How can a small protein grip a surface that mixes greasy loops, an exposed strand edge and positively charged arginines? This site on Arabidopsis thaliana EXORDIUM-like 6 (EXL6) presents all three. Every structure here is a model, and every effect on binding is a computed estimate that no experiment has checked.

Target sequence: REPPSQIPNGTLDLSLLWYGQFTPTQKERVHDFIESLNFDAKEGLDPKVSAWWKVVESYQERFEVKDIYRQKKSNRTVAPRIKVKVVRSYVDEKMKYGKELTMGNGEKLVETAIGNMSKVVPVVLLSAQVRAHGVGFCDGTCQHNALAKIKGQKEPRRYIMVSNPEVECPGECAWPFHTADKGPRGMTYQPASGEVGADALVIQLATGLADLATNPDLTKSLFKSETTPYNDDVKKNHESSSMYIVDPATKCTRVFGSGAFPGFTGRIRVDPITGGAFNSHGINHLKFLIPSIWDPKTKSCWTPM

Starting binder, 98 residues: DKITVTVRVTDEGRTKTFKFTVDSPEEMRRIMERIREIIEEMNPREVEITIHTSDPELAFKFAFEMAEMFRRMGFTEIYIHYKITNGKLTVEVEGERD

Folding the sequences together gives this model.
Amino acid sequence: REPPSQIPNGTLDLSLLWYGQFTPTQKERVHDFIESLNFDAKEGLDPKVSAWWKVVESYQERFEVKDIYRQKKSNRTVAPRIKVKVVRSYVDEKMKYGKELTMGNGEKLVETAIGNMSKVVPVVLLSAQVRAHGVGFCDGTCQHNALAKIKGQKEPRRYIMVSNPEVECPGECAWPFHTADKGPRGMTYQPASGEVGADALVIQLATGLADLATNPDLTKSLFKSETTPYNDDVKKNHESSSMYIVDPATKCTRVFGSGAFPGFTGRIRVDPITGGAFNSHGINHLKFLIPSIWDPKTKSCWTPM
Amino acid sequence: DKITVTVRVTDEGRTKTFKFTVDSPEEMRRIMERIREIIEEMNPREVEITIHTSDPELAFKFAFEMAEMFRRMGFTEIYIHYKITNGKLTVEVEGERD
Repeated sequence: REPPSQIPNGTLDLSLLWYGQFTPTQKERVHDFIESLNFDAKEGLDPKVSAWWKVVESYQERFEVKDIYRQKKSNRTVAPRIKVKVVRSYVDEKMKYGKELTMGNGEKLVETAIGNMSKVVPVVLLSAQVRAHGVGFCDGTCQHNALAKIKGQKEPRRYIMVSNPEVECPGECAWPFHTADKGPRGMTYQPASGEVGADALVIQLATGLADLATNPDLTKSLFKSETTPYNDDVKKNHESSSMYIVDPATKCTRVFGSGAFPGFTGRIRVDPITGGAFNSHGINHLKFLIPSIWDPKTKSCWTPM
Repeated sequence: DKITVTVRVTDEGRTKTFKFTVDSPEEMRRIMERIREIIEEMNPREVEITIHTSDPELAFKFAFEMAEMFRRMGFTEIYIHYKITNGKLTVEVEGERD
């Protein structure tokens, strides 16, 4: 019953693998977002990205007696802060396994991101040139939080795989920076970074990180058989059993502000300088549009505004 | 099919309300120009534009155009909010400036 020790109390160490070609803005945006999760200085502008992350951290109180290895500590009296760090960043611009990823090649990328590190969470980021099959991308999912069987290890390892939001189903995964596949057309917000692929990538990464950190039991239970996530038959089986898998961030994926409803983000702000849509602030006065997360205390999707 | 636009301009705690009824989406440009003229004439610190419509694509277009107008006119706080009221879409675009 011992869960993987990938989210030790107080620390979430990420190993990023950039598969394919990414712009400097995409890389900077992801790093700035991750750093903004830790940024709680009083001189920072509100609402903060870290305020959203504090909702994620509050789930530690709910999971203190649960199966997450570090969250089962019997001596825990307060919800721990979760400091998020990038401890490795590996770039595969040449796409060793090509543009069409199979299940097995996806697992090899996870192994590469892990390397010799026993406590990291591998995050595989897929560029616009890449398609990953069998994971459910383009089918209600824009990030994949799963377990992989790693060669030479008896216990599976947790990982996050983030789809390329600009090309693979942009109406779903780059929304609201791209027109939706279903619902009202013509709604597109300007990305605060100036690049759809950068700001949409942050949205999907944020969802993945929050779901991993808040819902380890469901992730473990749901993805025990995710050795072939690019298999359509596996997707069918998971869909039939997925009634219990709605993770806290995924439950709020298309909610960005108060009053959101299907096809509509809720309340957002427009940056007067760039025209970019945002709902939160990070380091260096950067503006982000981040998705909501279910807040069990209010029984609603927590929104910055 | 009928579009109702309400413009509330506020300065020093005083609010004036203007209402427009638009029979077709093609008149949207004329209404946006009227709104621009109101804001230029009255020089308010706060503007709230509310659109009631059953046409969500028109509501999106109008909201984006109004937000862009607020940017050009020097508004520093700009919000967009979509609501459902009695089964109808309402879009609010708010601008504030010094």

The binder's strand 4 pairs with the backbone of target I268 and V270, while its helix 2 lies against the target loop from P184 to Y189. Each variant is made from the parent sequence, meaning the best design so far.

## Variant 1: F60V/I78V/H81Q

In the binder's helix 2, F60 rests against target P184, G186, M187 and F264. On strand 4, I78 meets target V270 and P272, while H81 touches target R267 and hydrogen-bonds to the S258 backbone. What happens when the first two shrink and the histidine becomes glutamine?

Result: The variant scores far below the parent sequence. The model cannot place it reliably on the target, so contacts cannot explain the drop. Lost hydrophobic bulk is one possibility.

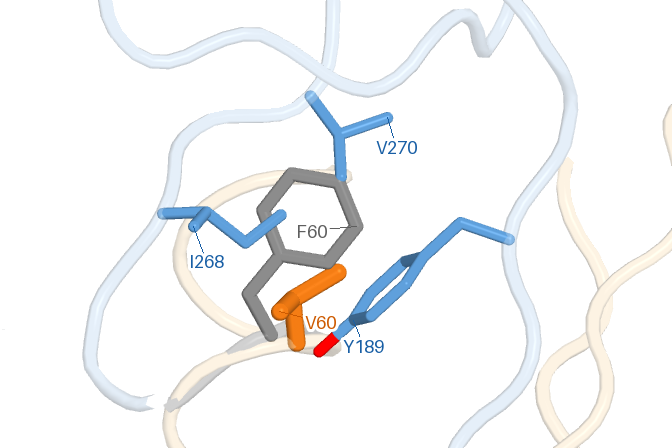
F60V near target Y189, I268 and V270 (blue), with the old binder overlaid on the new pose, the old side chain gray and the new one orange. Throughout, dashed lines are the polar contacts of just the one model drawn; the text follows the consensus of the predictions, so the two can differ.

## Variant 2: R30E/F64L/A67V/Y82I

Binder R30, in helix 1, has no lasting target contact, and A67 only grazes target V270. Binder F64 lies against target M187, T188 and Y189, and binder Y82 against M187, F261 and F264. How do a charge reversal, a larger residue at 67 and two aromatic-to-aliphatic swaps fare?

Result: Predicted affinity rises, and this becomes the parent sequence. V67 now presses on target V270, I82 keeps only F264, and neither E30 nor L64 holds a contact. The contacts do not readily explain the gain, and no single mutation can be credited.

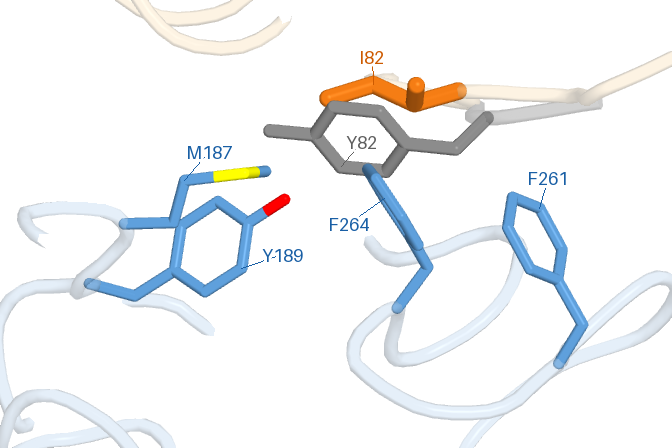
Y82I beside target M187, Y189, F261 and F264.

## Variant 3: K61M/I82Y

Binder K61, in helix 2, has no regular partner on the target, and I82 touches target F264. What follows from pairing an uncharged methionine with the original tyrosine?

Result: The pair is predicted to impair binding. Y82 reaches target M187 and hydrogen-bonds to Y189, while M61 finds no partner. The new bond may not repay the cost of accommodating the ring and stripping water from its hydroxyl.

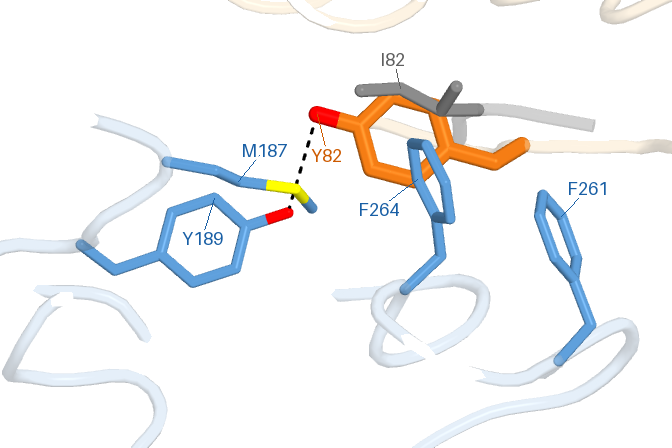
I82Y among target M187, Y189, F261 and F264.

## Variant 4: F60M/L64M

Binder F60 now contacts target M187, T188 and Y189, while L64, a helical turn away, has no persistent contact. Do flexible methionines change the fit?

Result: Predicted affinity is about the same, and the parent sequence stays. M60 touches only target M187 and M64 picks up Y189, so the pair may simply share out the ring's job.

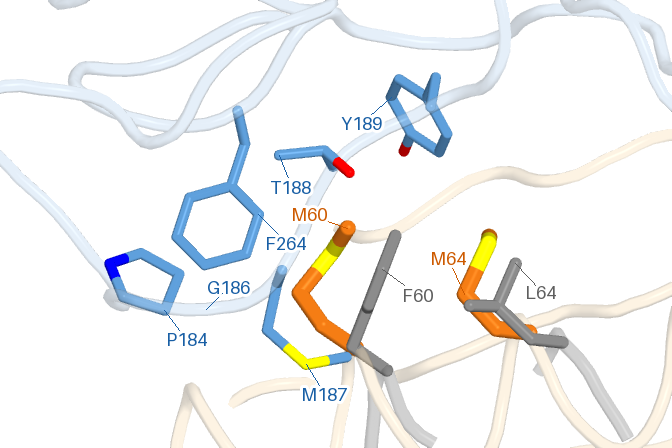
F60M/L64M with target P184, M187, Y189 and F264.

## Variant 5: E94Q

On binder strand 5, E94 forms a salt bridge with target R267. How much does its charge matter?

Result: The variant scores level with the parent sequence and is not kept. Q94 hydrogen-bonds to R267, suggesting that a neutral polar partner suffices here.

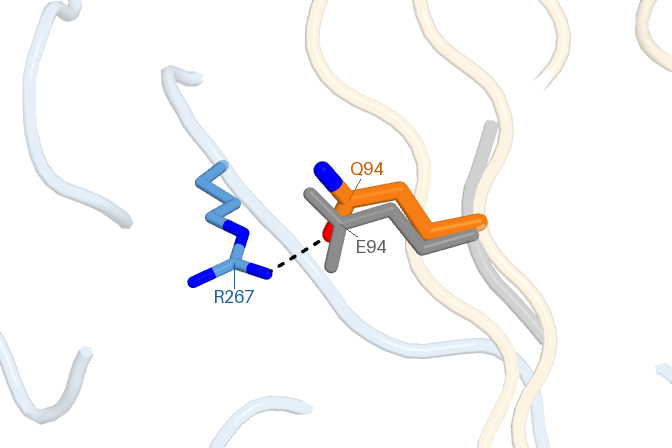
E94Q next to target R267.

## Variant 6: F60M/K61M

Binder F60 lies along target M187, T188 and Y189, and K61 is unengaged. Each mutation has appeared in other company, but what do they do together?

Result: They are predicted to boost binding, and both are carried forward. M60 adds target P184 to the ring's contacts, M61 meets M187, and binder L64 now reaches M187 and Y189. Adjacent flexible, nonpolar chains probably mold to the loop. Neither earlier pairing helped, so the benefit may depend on context.

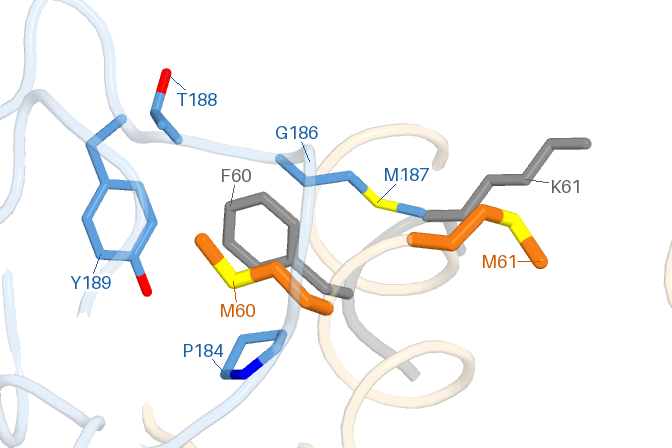
F60M/K61M along target P184, G186, M187, T188 and Y189.

## Variant 7: E77W/Y79E/I82Y

On binder strand 4, E77 forms a salt bridge with target R269, Y79 lies against target R267, R269 and M305, and I82 touches target F264. What if the acidic and aromatic positions trade places and tyrosine returns at 82?

Result: Predicted affinity falls. W77 rests on target R269, E79 pairs with R267, and Y82 again hydrogen-bonds to Y189. Binder E94 loses its salt bridge and H81 its bond to target S258, losses that may outweigh the gains.

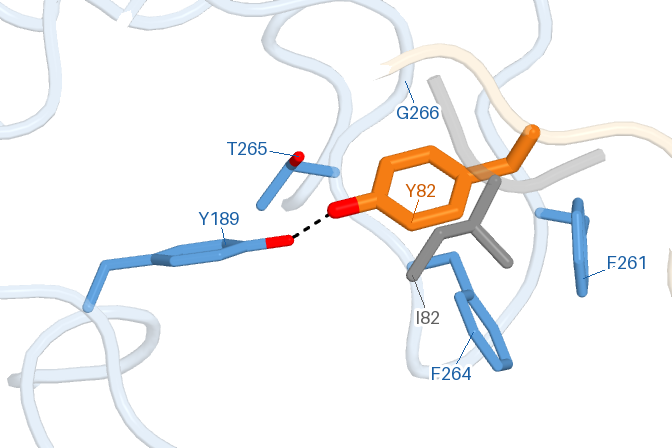
I82Y with target Y189, F261, F264 and G266.

## Variant 8: L64M/E77W/Y79E

Binder L64 touches target M187 and Y189, while E77 and Y79 face the target's arginines as before. How does the same trade fare with methionine at 64 and isoleucine left at 82?

Result: Predicted binding hardly changes, so the parent sequence stands. M64 keeps leucine's partners, W77 lies on target R269, and E79 forms a salt bridge with R267. This points to Y82 as the previous variant's liability, although L64M clouds the comparison.

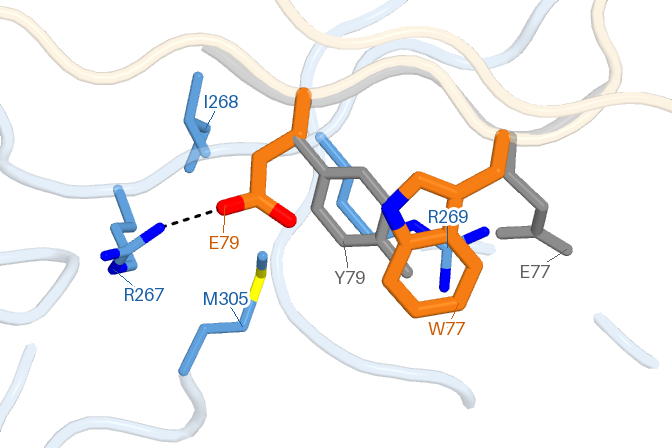
Y79E and E77W facing target R267, I268, R269 and M305.

## Variant 9: M60F/E65I

Binder M60 spans target P184, M187, T188 and Y189, whereas E65, on the same helix, has no stable contact. What comes of restoring the ring and making position 65 nonpolar?

Result: Predicted affinity is slightly lower. F60 misses target P184, and binder M61 and L64 both let go of M187. The rigid ring may keep its neighbors from settling onto the loop.

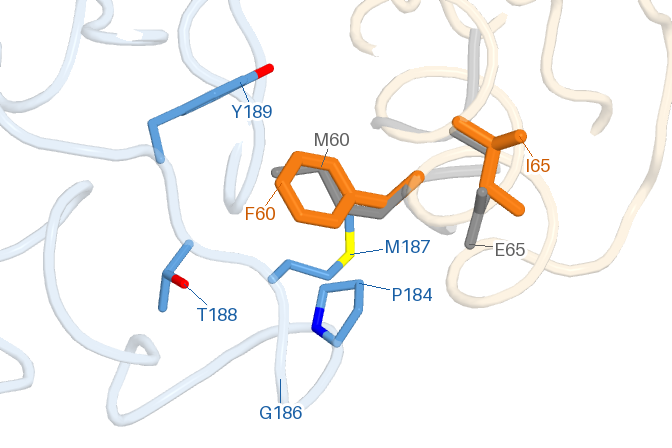
M60F/E65I near target P184, M187, T188 and Y189.

## Variant 10: M60F/L64M/E77W

Binder M60 and L64 share target M187 and Y189, and E77 pairs with target R269. How does phenylalanine at 60 behave alongside methionine at 64 and tryptophan at 77?

Result: This combination is predicted to diminish binding. F60 again misses target P184, binder positions 61 and 64 lose M187, and W77 contacts R269 without a salt bridge. The repeated pattern suggests that methionine suits position 60 better in this setting, though no variant isolates it.

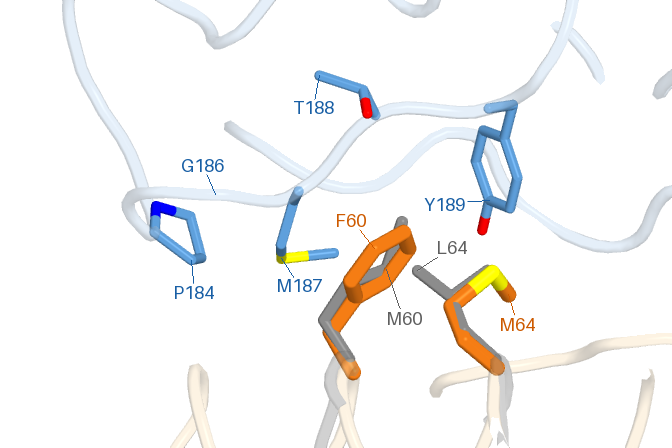
M60F/L64M beside target P184, G186, M187 and Y189.

## Variant 11: E30R/V67A

Binder E30 makes no sustained target contact, and V67 touches target V270. What happens when both revert to their starting identities?

Result: The reversions are predicted to improve binding and enter the parent sequence. A67 still touches V270, binder L64 gains target T188, and binder R71 adds a hydrogen bond to the target D271 backbone, although M60 loses M187. Alanine may let the helix sit closer, but a contribution from R30 cannot be excluded. Mutations that arrive in a successful group are evidently worth retesting.

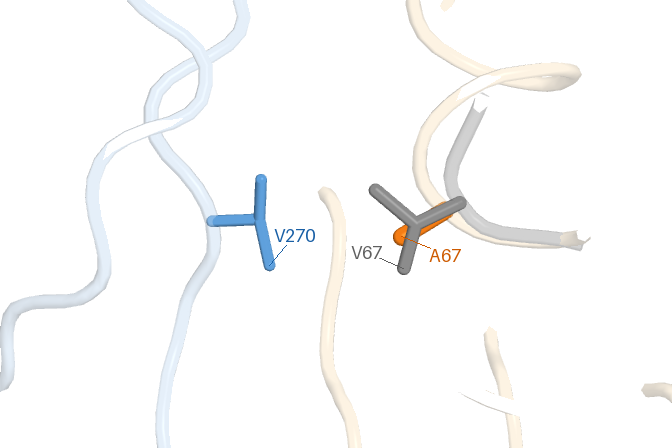
V67A opposite target V270.

## Variant 12: E65I

Binder E65 still has no consistent target partner. What does isoleucine do here on its own?

Result: Predicted affinity holds steady, and the mutation is dropped. I65 reaches target M187, perhaps adding little because binder M61 and L64 already cover it.

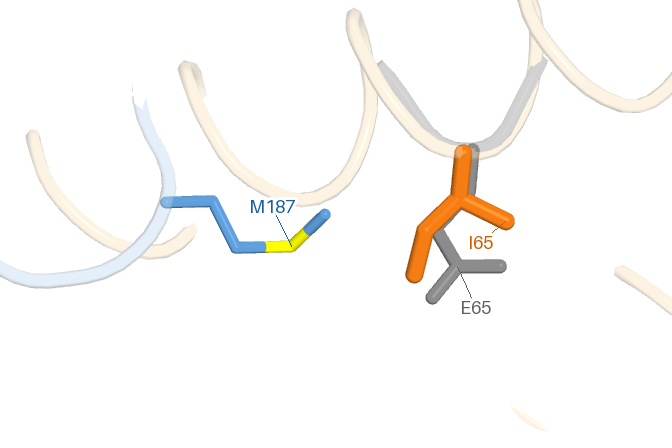
E65I near target M187.

## Variant 13: P56F

Binder P56, in helix 2, touches target F264. Does an aromatic partner for that ring make a difference?

Result: The variant scores about the same, and proline stays. F56 keeps the F264 contact and binder I82 gains target F261, but the extra bulk apparently offers no net advantage.

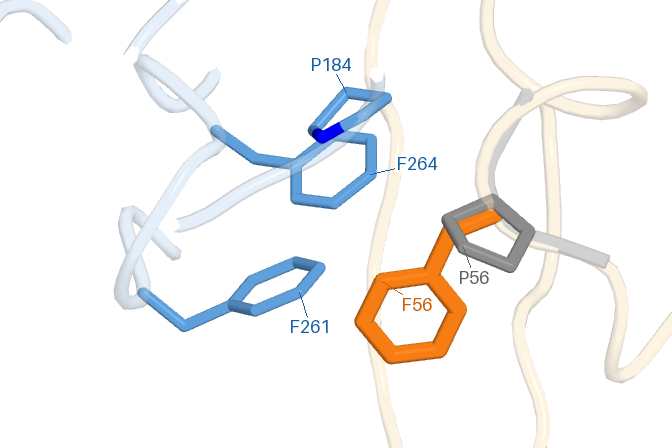
P56F with target P184, F261 and F264.

## Variant 14: Y79W

Binder Y79 lies across target R267, R269 and M305. What does a broader ring do here?

Result: Predicted binding is essentially unchanged, and tyrosine is retained. W79 has the same partners, suggesting that tyrosine already covers the useful surface. Elsewhere, binder R71 loses its bond to target D271, and I78 its contact with P272.

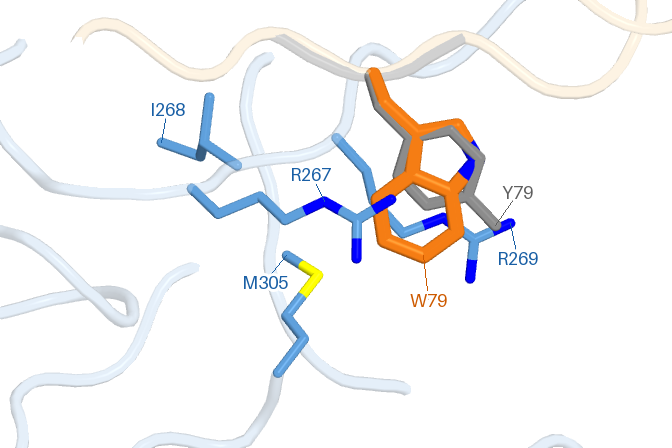
Y79W beside target R267, I268, R269 and M305.

## What this target favors

The best design is variant 11, which carries F60M/K61M/F64L/Y82I relative to the start. Its predicted affinity is far higher than the starting binder's, and its interface is modeled with confidence.

Final sequence: DKITVTVRVTDEGRTKTFKFTVDSPEEMRRIMERIREIIEEMNPREVEITIHTSDPELAMMFALEMAEMFRRMGFTEIYIHIKITNGKLTVEVEGERD

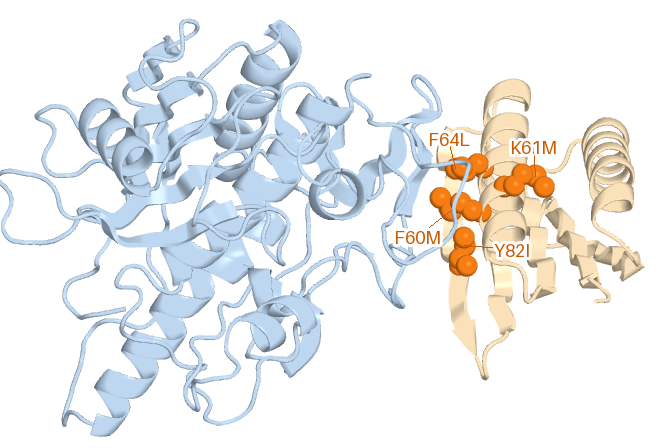
The final complex, with the target pale blue, the binder pale orange and side chains that differ from the start as orange spheres.

The predictions favor a binder anchored by backbone hydrogen bonds, from I78 and I80 to target V270 and I268, and from the R71 side chain to target D271, P272 and I273. On helix 2, they favor pliable nonpolar residues, M60, M61 and L64, against the target's P184 to Y189 loop, and probably a small residue at 67. Binder I82, I84 and L89 supply aliphatic surfaces for target F264 and F261.

Binder E77, Y79 and E94 meet the target's arginines and appear more tolerant: glutamine serves at 94, and tryptophan at 79. The models argue against tyrosine at 82, restoring phenylalanine at 60 beside M61, and especially F60V/I78V/H81Q, although each warning comes from grouped mutations. An added contact or a larger side chain does not by itself raise predicted affinity.